Scientist: This site mixes greasy isoleucines and leucines with acids and amides on neighbouring helices, so a binder has to cover hydrocarbon without stranding polar groups. The target is a GBF-interacting protein 1 N-terminal domain-containing protein from Pentapetalae, possibly just one domain of it.

Target sequence: MSNIGVRASIPSNVRKTIQDIKEITGNHSEEEIYAMLRDCSMDPNETAQKLLLQVCTTLEGELNEATL

Starting 93-residue minibinder: SMKMALIIATIIIFLRLADKVEKKGGIKVSEEAKKRARRLLRKGMKGKKLSEKEIEEILEDMKAFDKNADEIEKYVSPLGVKLFRQNVRILLN

Here is the predicted structure of the unmutated complex.
């Protein structure tokens, strides 16, 4: 019963794409990447870009909230 | 602020591609260019704005790396190179 959840829900035909994206973004789980892939209509370029921009804007937002 | 986020994202891609290509025995980005990229990345991650001169200098380094795209694609996923090239093109406009 080990390894059922996350690995079983990600199709094998997209796992290479997920790894390629992970190499670019670095700090995202395969589940996060797959969820963003679905949001981006399976476009790997848009997915990687959005994940990277999300990190940059999140850090900026955290600094601002910390000062409030 | 969206332009700054794009610059920082592109620096991340730049450093990751440069590292991967070098580790696989491909071309090596100069230590000066890598040192600048790391310094500007740290500055951007702290929420500080890069100056126009700093942006110009890092774009020059990234443009030079982009000229080797066909060679770089031999060592890394085409996705990373395509994204890098797209971002550099946007930033140079």
């Amino acid at each position: 019963m080990s390894n059922i959840g996350v690995r079983a829900s990600i199709p094998s035909n997209v796992r290479k794409t997920i790894q390629d994206i992970k190499e670019i973004t670095g700090n995202h789980s395969e589940e996060e990447i797959y969820a963003m892939l679905r949001d981006c209509s399976m476009d790997p370029n848009e997915t990687a870009q959005k994940l990277l921009l999300q990190v940059c804007t999140t850090l900026e937002g955290e600094l601002n909230e910390a000062t409030l | 602020s969206m332009k700054m986020a794009l610059i920082i994202a592109t620096i991340i891609i730049f450093l990751r591609l440069a590292d991967k290509v070098e580790k696989k025995g491909g071309i090596k980005v100069s230590e000066e260019a890598k040192k600048r990229a790391r310094r500007l990345l740290r500055k951007g991650m702290k929420g500080k704005k890069l100056s126009e001169k700093e942006i110009e200098e890092i774009l020059e380094d990234m443009k030079a790396f982009d000229k080797n795209a066909d060679e770089i694609e031999k060592y890394v996923s085409p996705l990373g190179v395509k994204l890098f090239r797209q971002n550099v093109r946007i930033l140079l406009n």

Colleague: The structures, and every call on whether binding rises, falls or holds, are computed rather than measured. Binder helix 1 lies against target E23, I24, L52 and C56, while helix 4 meets the patch around target I24, N45 and Q49.

Scientist: The first step mutates the binder from R to Y at position 16 and S to P at position 77. Is that bad news for binding?

Colleague: No, predicted binding rises, and this becomes the working design. In helix 1, R16 hydrogen-bonds to the backbone of target I24 and T25. Y16 instead bonds to target E23 and rests against both E23 and I24, plausibly because it combines a hydroxyl with a greasy ring. Loop residue P77 still touches target D20 but gives up the serine's hydrogen bond. Neither mutation can take sole credit.

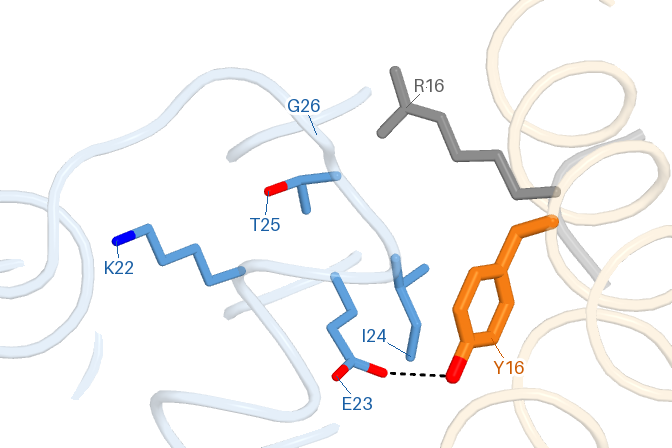
R to Y at position 16 near target E23, I24 and T25, with the old side chain gray, the new one orange and the target blue. Dashes in these pictures mark polar contacts in a single prediction; the text goes by what most predictions agree on, which may be fewer bonds.

Scientist: What is the net effect of A to M at position 9 with Q to E at position 86?

Colleague: A large predicted loss, with no dependable bound arrangement. In the working design, A9 of helix 1 touches target L52, and Q86 of helix 4 hydrogen-bonds to target N45. One mutation adds bulk and the other charge, but I can't assign blame.

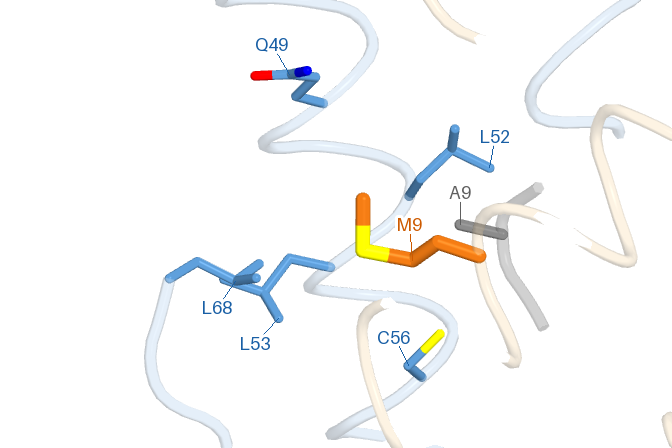
A to M at position 9 among target Q49, L52, L53 and C56.

Scientist: Is binding predicted to strengthen with I to W at position 13, Y to H at 16, K to T at 82 and L to Y at 83?

Colleague: No, it appears far weaker, and the binder's placement is uncertain. The mutations alter I13 against target L52, Y16 against target E23, and K82 and L83 against target N45. Large rings at 13 and 83 may crowd the interface.

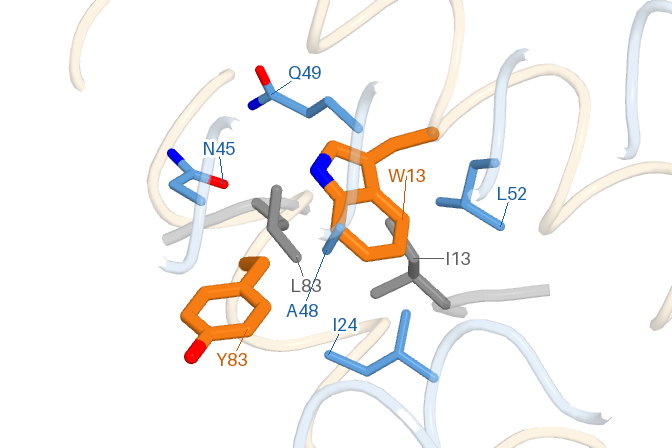
L to Y at position 83 and I to W at 13, with target I24, N45, Q49 and L52.

Scientist: Tighter or looser with A to W at position 9, Y to K at 16, G to V at 47 and L to Y at 83?

Colleague: Much looser, by prediction, with no convincing complex. Loop residue G47 only grazes target L63, so I suspect the other positions more: the Y16 ring disappears, and bulky aromatics replace A9 and L83, which already touch the target.

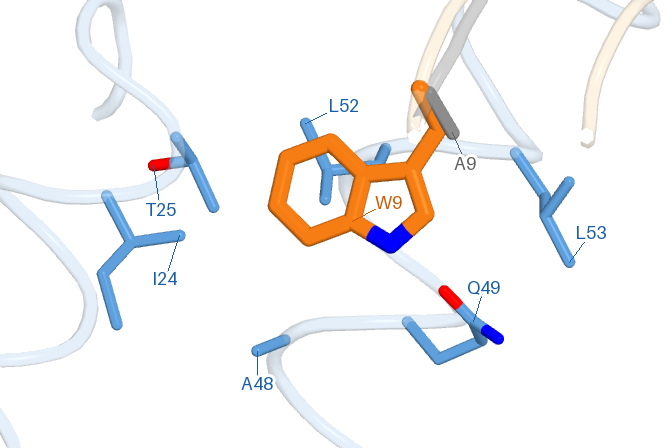
A to W at position 9, overlaid on the earlier design's pose near target Q49, L52 and L53.

Scientist: Does binding suffer with I to L at position 11 and Q to E at 86?

Colleague: No, it is predicted to stay about level, and the working design stands. Neither residue at 11, in helix 1, steadily touches the target. E86 merely brushes target N45, which suggests the glutamine's hydrogen bond is dispensable.

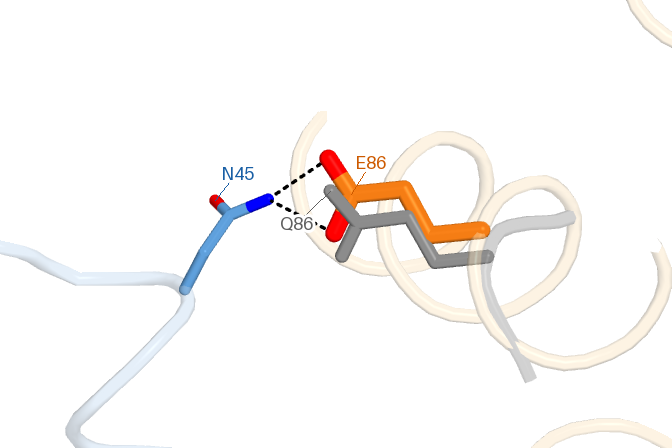
Q to E at position 86 beside target N45.

Scientist: What is the net result of A to G at position 69 and K to R at 82?

Colleague: A large computed loss. K82 lies against target N45, whereas R82 hardly reaches it, and position 69 has no steady target contact either way. That explains little of so large a drop, though glycine might loosen helix 3.

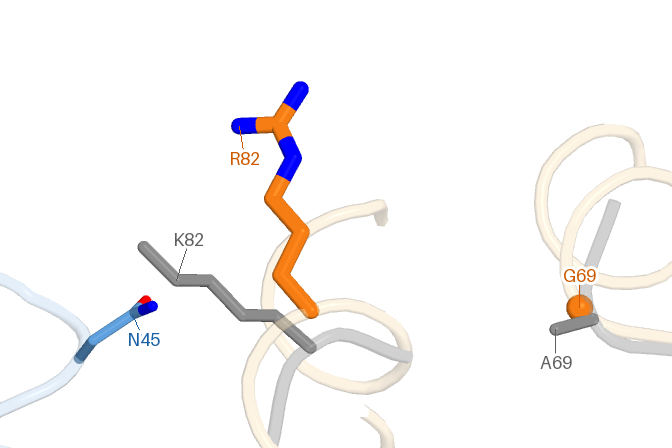
K to R at position 82 and A to G at 69, with target N45.

Scientist: Should we expect stronger binding from L to W at position 6, I to E at 12, K to S at 46 and L to M at 83?

Colleague: No, expect weaker. W6 gains packing against target Q49 and L53, and M83 keeps target I24 and Q49 while trading N45 for A48. S46 loses a faint contact with target L63. E12 nearly lets go of target L52, and a carboxylate is a poor partner for leucine, so that may be the main cost.

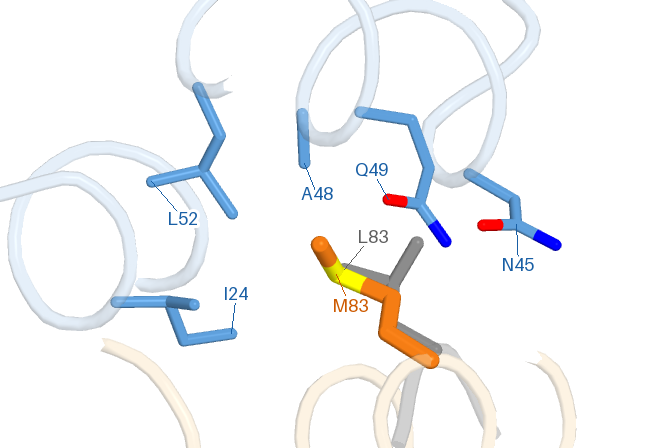
L to M at position 83 among target I24, N45, A48 and Q49.

Scientist: Does A to D at position 9 with L to F at 83 tighten or loosen binding?

Colleague: It loosens greatly in the prediction, leaving no reliable pose. Aspartate would bring charge to target L52, where alanine sits, and phenylalanine may not fit where L83 nestles among target I24, N45 and Q49.

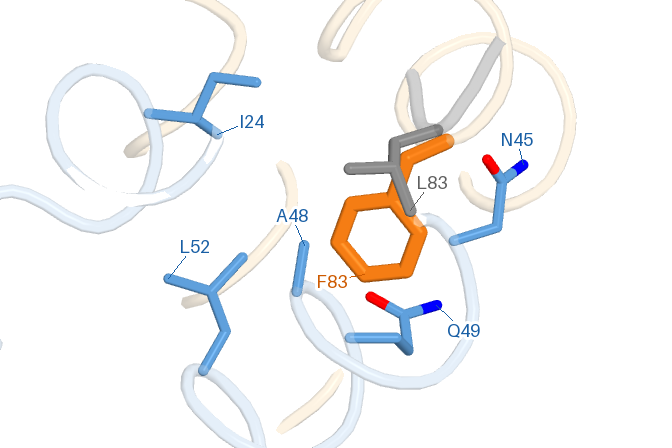
L to F at position 83, overlaid on the earlier design's pose near target I24, N45 and Q49.

Scientist: Is L to F at position 79 with N to R at 87 bad news?

Colleague: Yes, predicted binding falls sharply, and no clear placement emerges. Both are in helix 4. L79 fits among target I21, I24, P44 and N45, and N87 hydrogen-bonds to target Q49. Either larger replacement could disturb that fit.

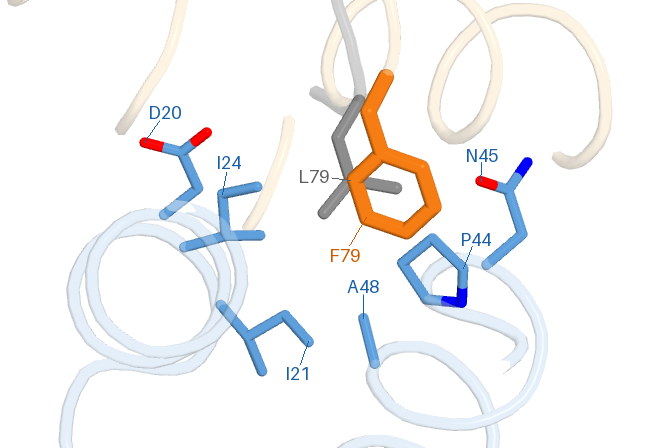
L to F at position 79, overlaid on the earlier design's pose near target I21, I24, P44 and N45.

Scientist: Where do L to M at position 6 and I to L at 12 leave us overall?

Colleague: With a predicted loss. M6 skims target Q49 and L53 just as leucine does, and L12 still lies against target L52. The contacts don't account for the decline.

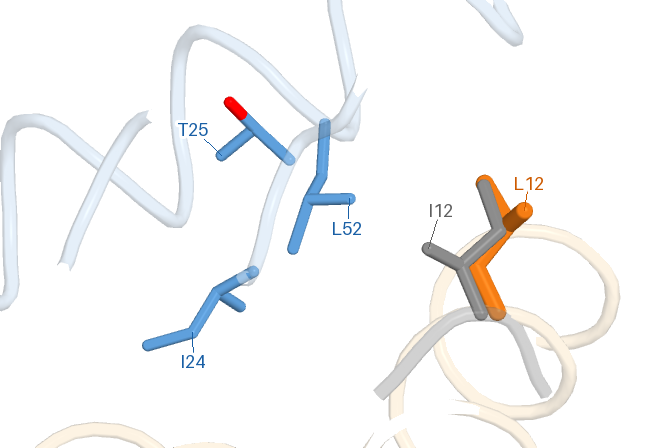
I to L at position 12 near target I24, T25 and L52.

Scientist: Is the variant with L to Y at position 6, Y to L at 16, P to H at 77 and L to M at 79 predicted to bind better?

Colleague: No, far worse, with no trustworthy pose. L16 cannot make tyrosine's hydrogen bond to target E23, while P77, against target D20, and the well-packed L79 both change shape. Any of these could contribute.

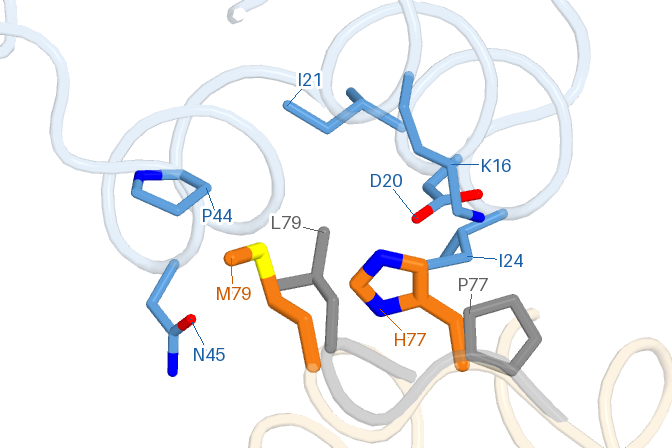
L to M at position 79 and P to H at 77, overlaid on the earlier design's pose near target D20, I21 and I24.

Scientist: Is the grip firmer or looser with Y to F at position 16 and L to W at 79?

Colleague: The modelled grip is far looser, and the docking is doubtful. F16 keeps the ring but lacks the hydroxyl for target E23. Tryptophan may be too big for the space L79 fills between target I21, I24 and P44.

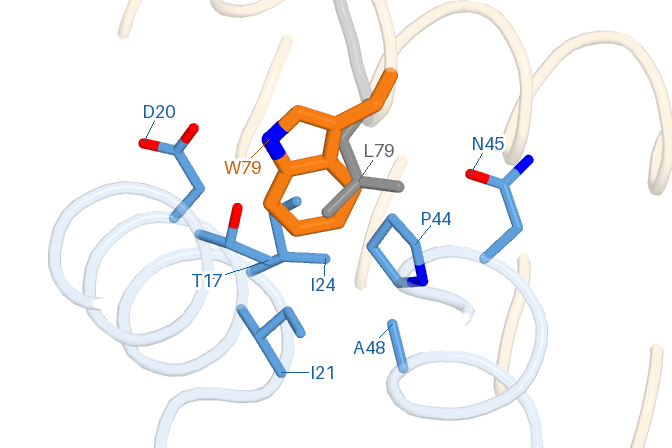
L to W at position 79, overlaid on the earlier design's pose near target I21, I24, P44 and N45.

Scientist: Do I to L at position 12 and L to I at 83 hurt?

Colleague: Yes, predicted binding suffers badly. L12 keeps target L52, but I83 loses target I24 and only grazes target N45, A48 and Q49. The earlier variant with L12 falls less far, which suggests that isoleucine, branching nearer the backbone, fills position 83 poorly.

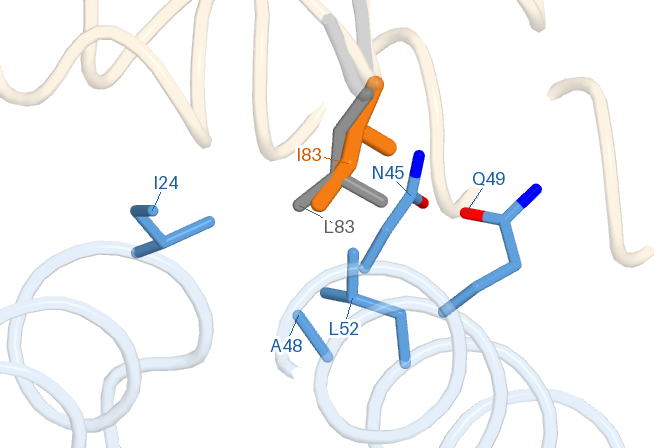
L to I at position 83 among target I24, N45, A48 and Q49.

Scientist: What is the net effect of A to V at position 5, A to M at 9, M to F at 62 and Q to E at 86?

Colleague: A predicted gain, making this the working design. A9 touches only target L52, whereas M9 spreads across target Q49, L52, L53 and C56, plausibly burying more greasy surface. Position 5, in helix 1, moves from target C56 to L63. F62, in helix 3, and E86 have no steady target contact. M9 and E86 fare badly as a pair earlier, so their effect seems to depend on V5, F62 or both.

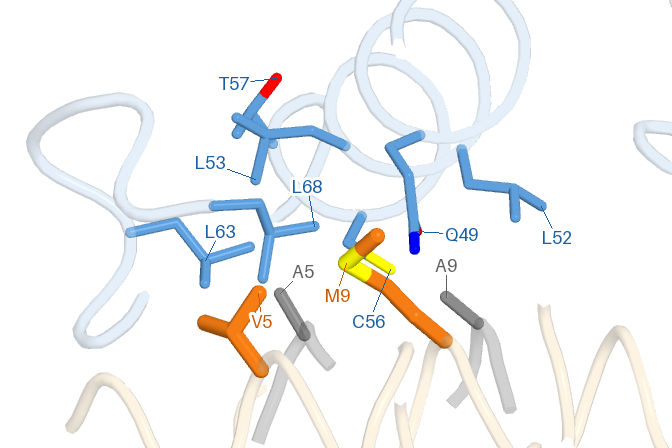
A to M at position 9 and A to V at 5, with target Q49, L52, L53, C56 and L63.

Scientist: Is stronger binding expected from S to Y at position 1, M to R at 2, K to E at 49 and L to H at 83?

Colleague: No, much weaker, without a credible pose. Binder S1 and K49 make no lasting target contact, and M2 just brushes target E65. The likeliest cause is a polar ring replacing L83, which sits against target I24, N45, A48 and Q49.

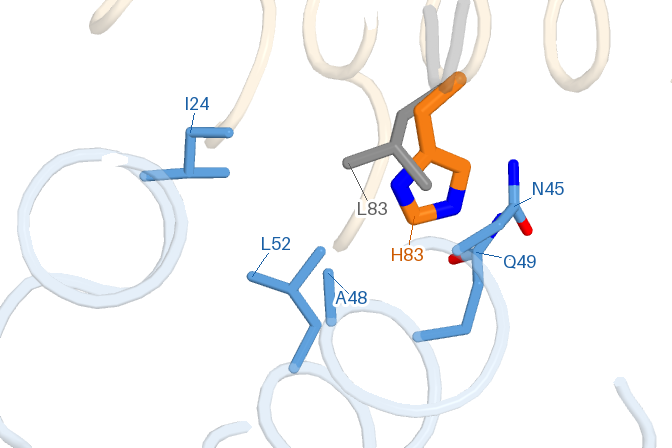
L to H at position 83, overlaid on the earlier design's pose near target I24, N45, A48 and Q49.

Scientist: Tighter or looser with A to T at position 33 and L to A at 92?

Colleague: Much looser, as computed. These positions, in helices 2 and 4, have no steady target contact before or after, so the interface offers no explanation. The binder's own packing may suffer.

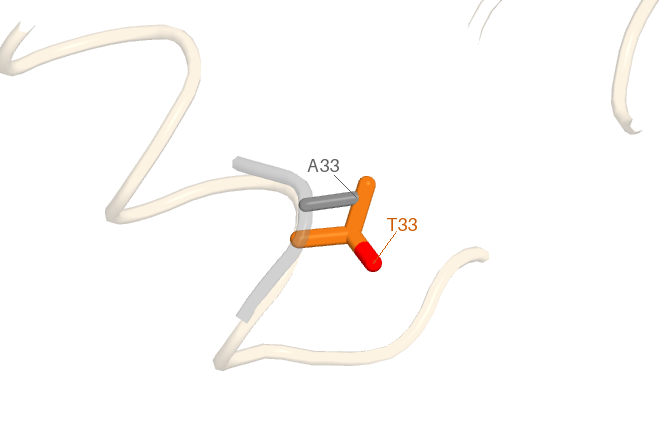
A to T at position 33, with no target residue close enough to draw.

Scientist: Are G to S at position 44 and K to R at 46 bad for binding?

Colleague: Yes, predicted binding drops. Both helix 2 positions shift from brushing target L59 to brushing L63, contacts too faint to explain it.

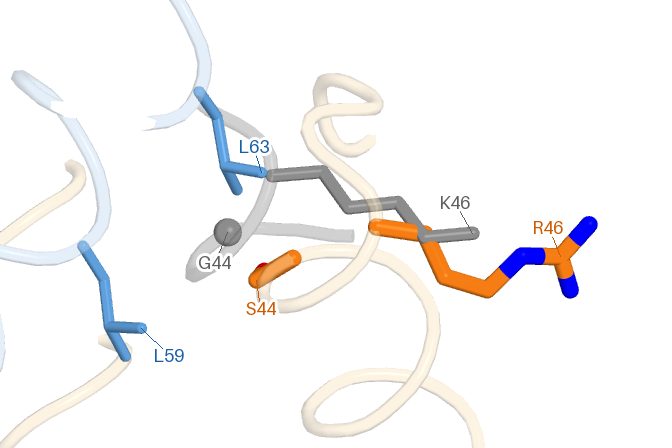
G to S at position 44 and K to R at 46, with target L59 and L63.

Scientist: On balance, what comes of I to T at position 8 and D to N at 19?

Colleague: A predicted gain, and both mutations join the working design. In helix 1, the smaller, more polar T8 keeps isoleucine's contact with target C56, while position 19 has no steady target contact either way. Elsewhere, binder V5 gains target T57 and binder E86 hydrogen-bonds to target N45, so the benefit may come from a subtle reseating.

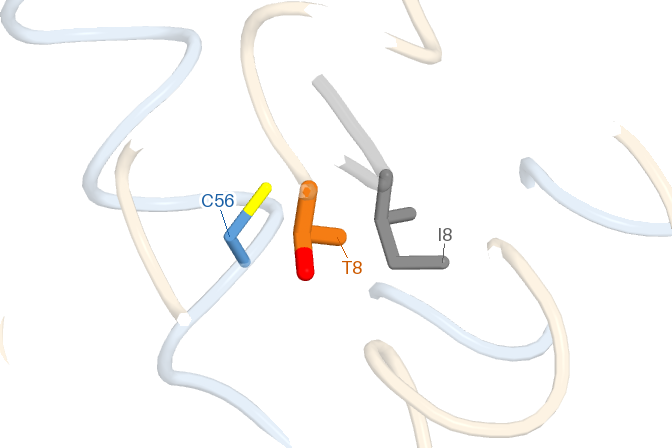
I to T at position 8 beside target C56.

Scientist: Is binding predicted to improve with L to Y at position 15 and Y to I at 16?

Colleague: No, it appears far weaker, with no settled placement. L15 has no steady target contact, but I16 gives up the ring and hydroxyl that engage target E23 and I24, which may be the greater cost.

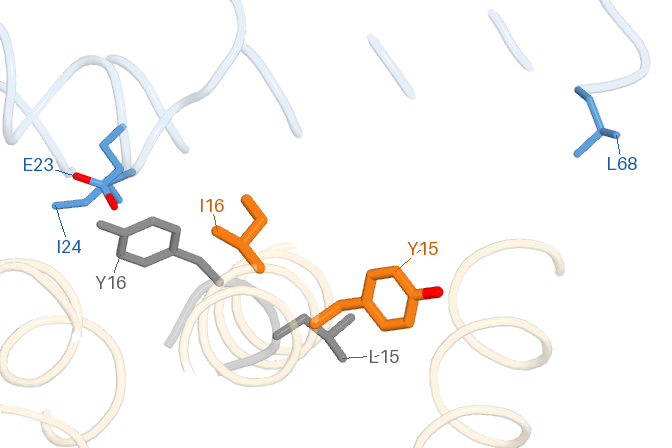
Y to I at position 16 and L to Y at 15, with target E23, I24 and L68.

Scientist: Which design is best overall?

Colleague: The one carrying V5, T8, M9, Y16, N19, F62, P77 and E86. It is predicted to bind far better than the start, with a confidently modelled interface.

Final sequence: SMKMVLITMTIIIFLYLANKVEKKGGIKVSEEAKKRARRLLRKGMKGKKLSEKEIEEILEDFKAFDKNADEIEKYVPPLGVKLFRENVRILLN

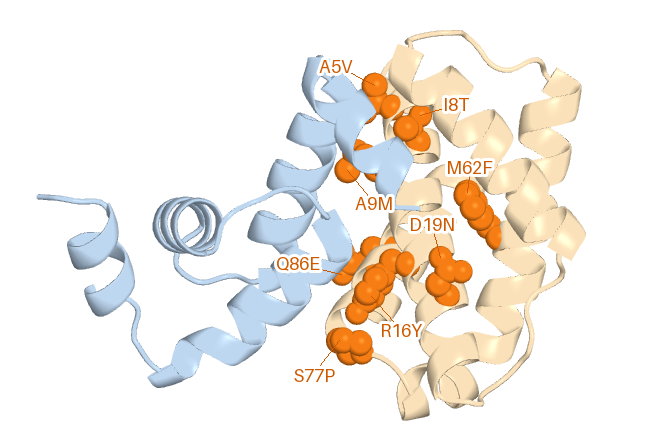
The final complex, with the target pale blue, the binder pale orange and side chains that differ from the start as orange spheres.

Scientist: So what does this target want from a binder?

Colleague: The predictions favor a mostly hydrophobic helix 1 face, with V5, T8, M9, I12 and I13 covering target L52, L53, C56 and T57, joined by binder M45 on target V55 and C56. Methionine at 9 is favored only in company with V5 and F62. They favor tyrosine at 16 for target E23 and I24, beside binder K20's salt bridge to E23. In helix 4 they favor leucines at 79 and 83 around target I24 and N45, with polar E86 and N87 bonding to target N45 and Q49.

Since mutations always come in groups, the cautions are inferences: avoid rings at 79 and 83, isoleucine at 83, acids facing target L52 and the loss of Y16, and don't assume positions away from the interface are free to change.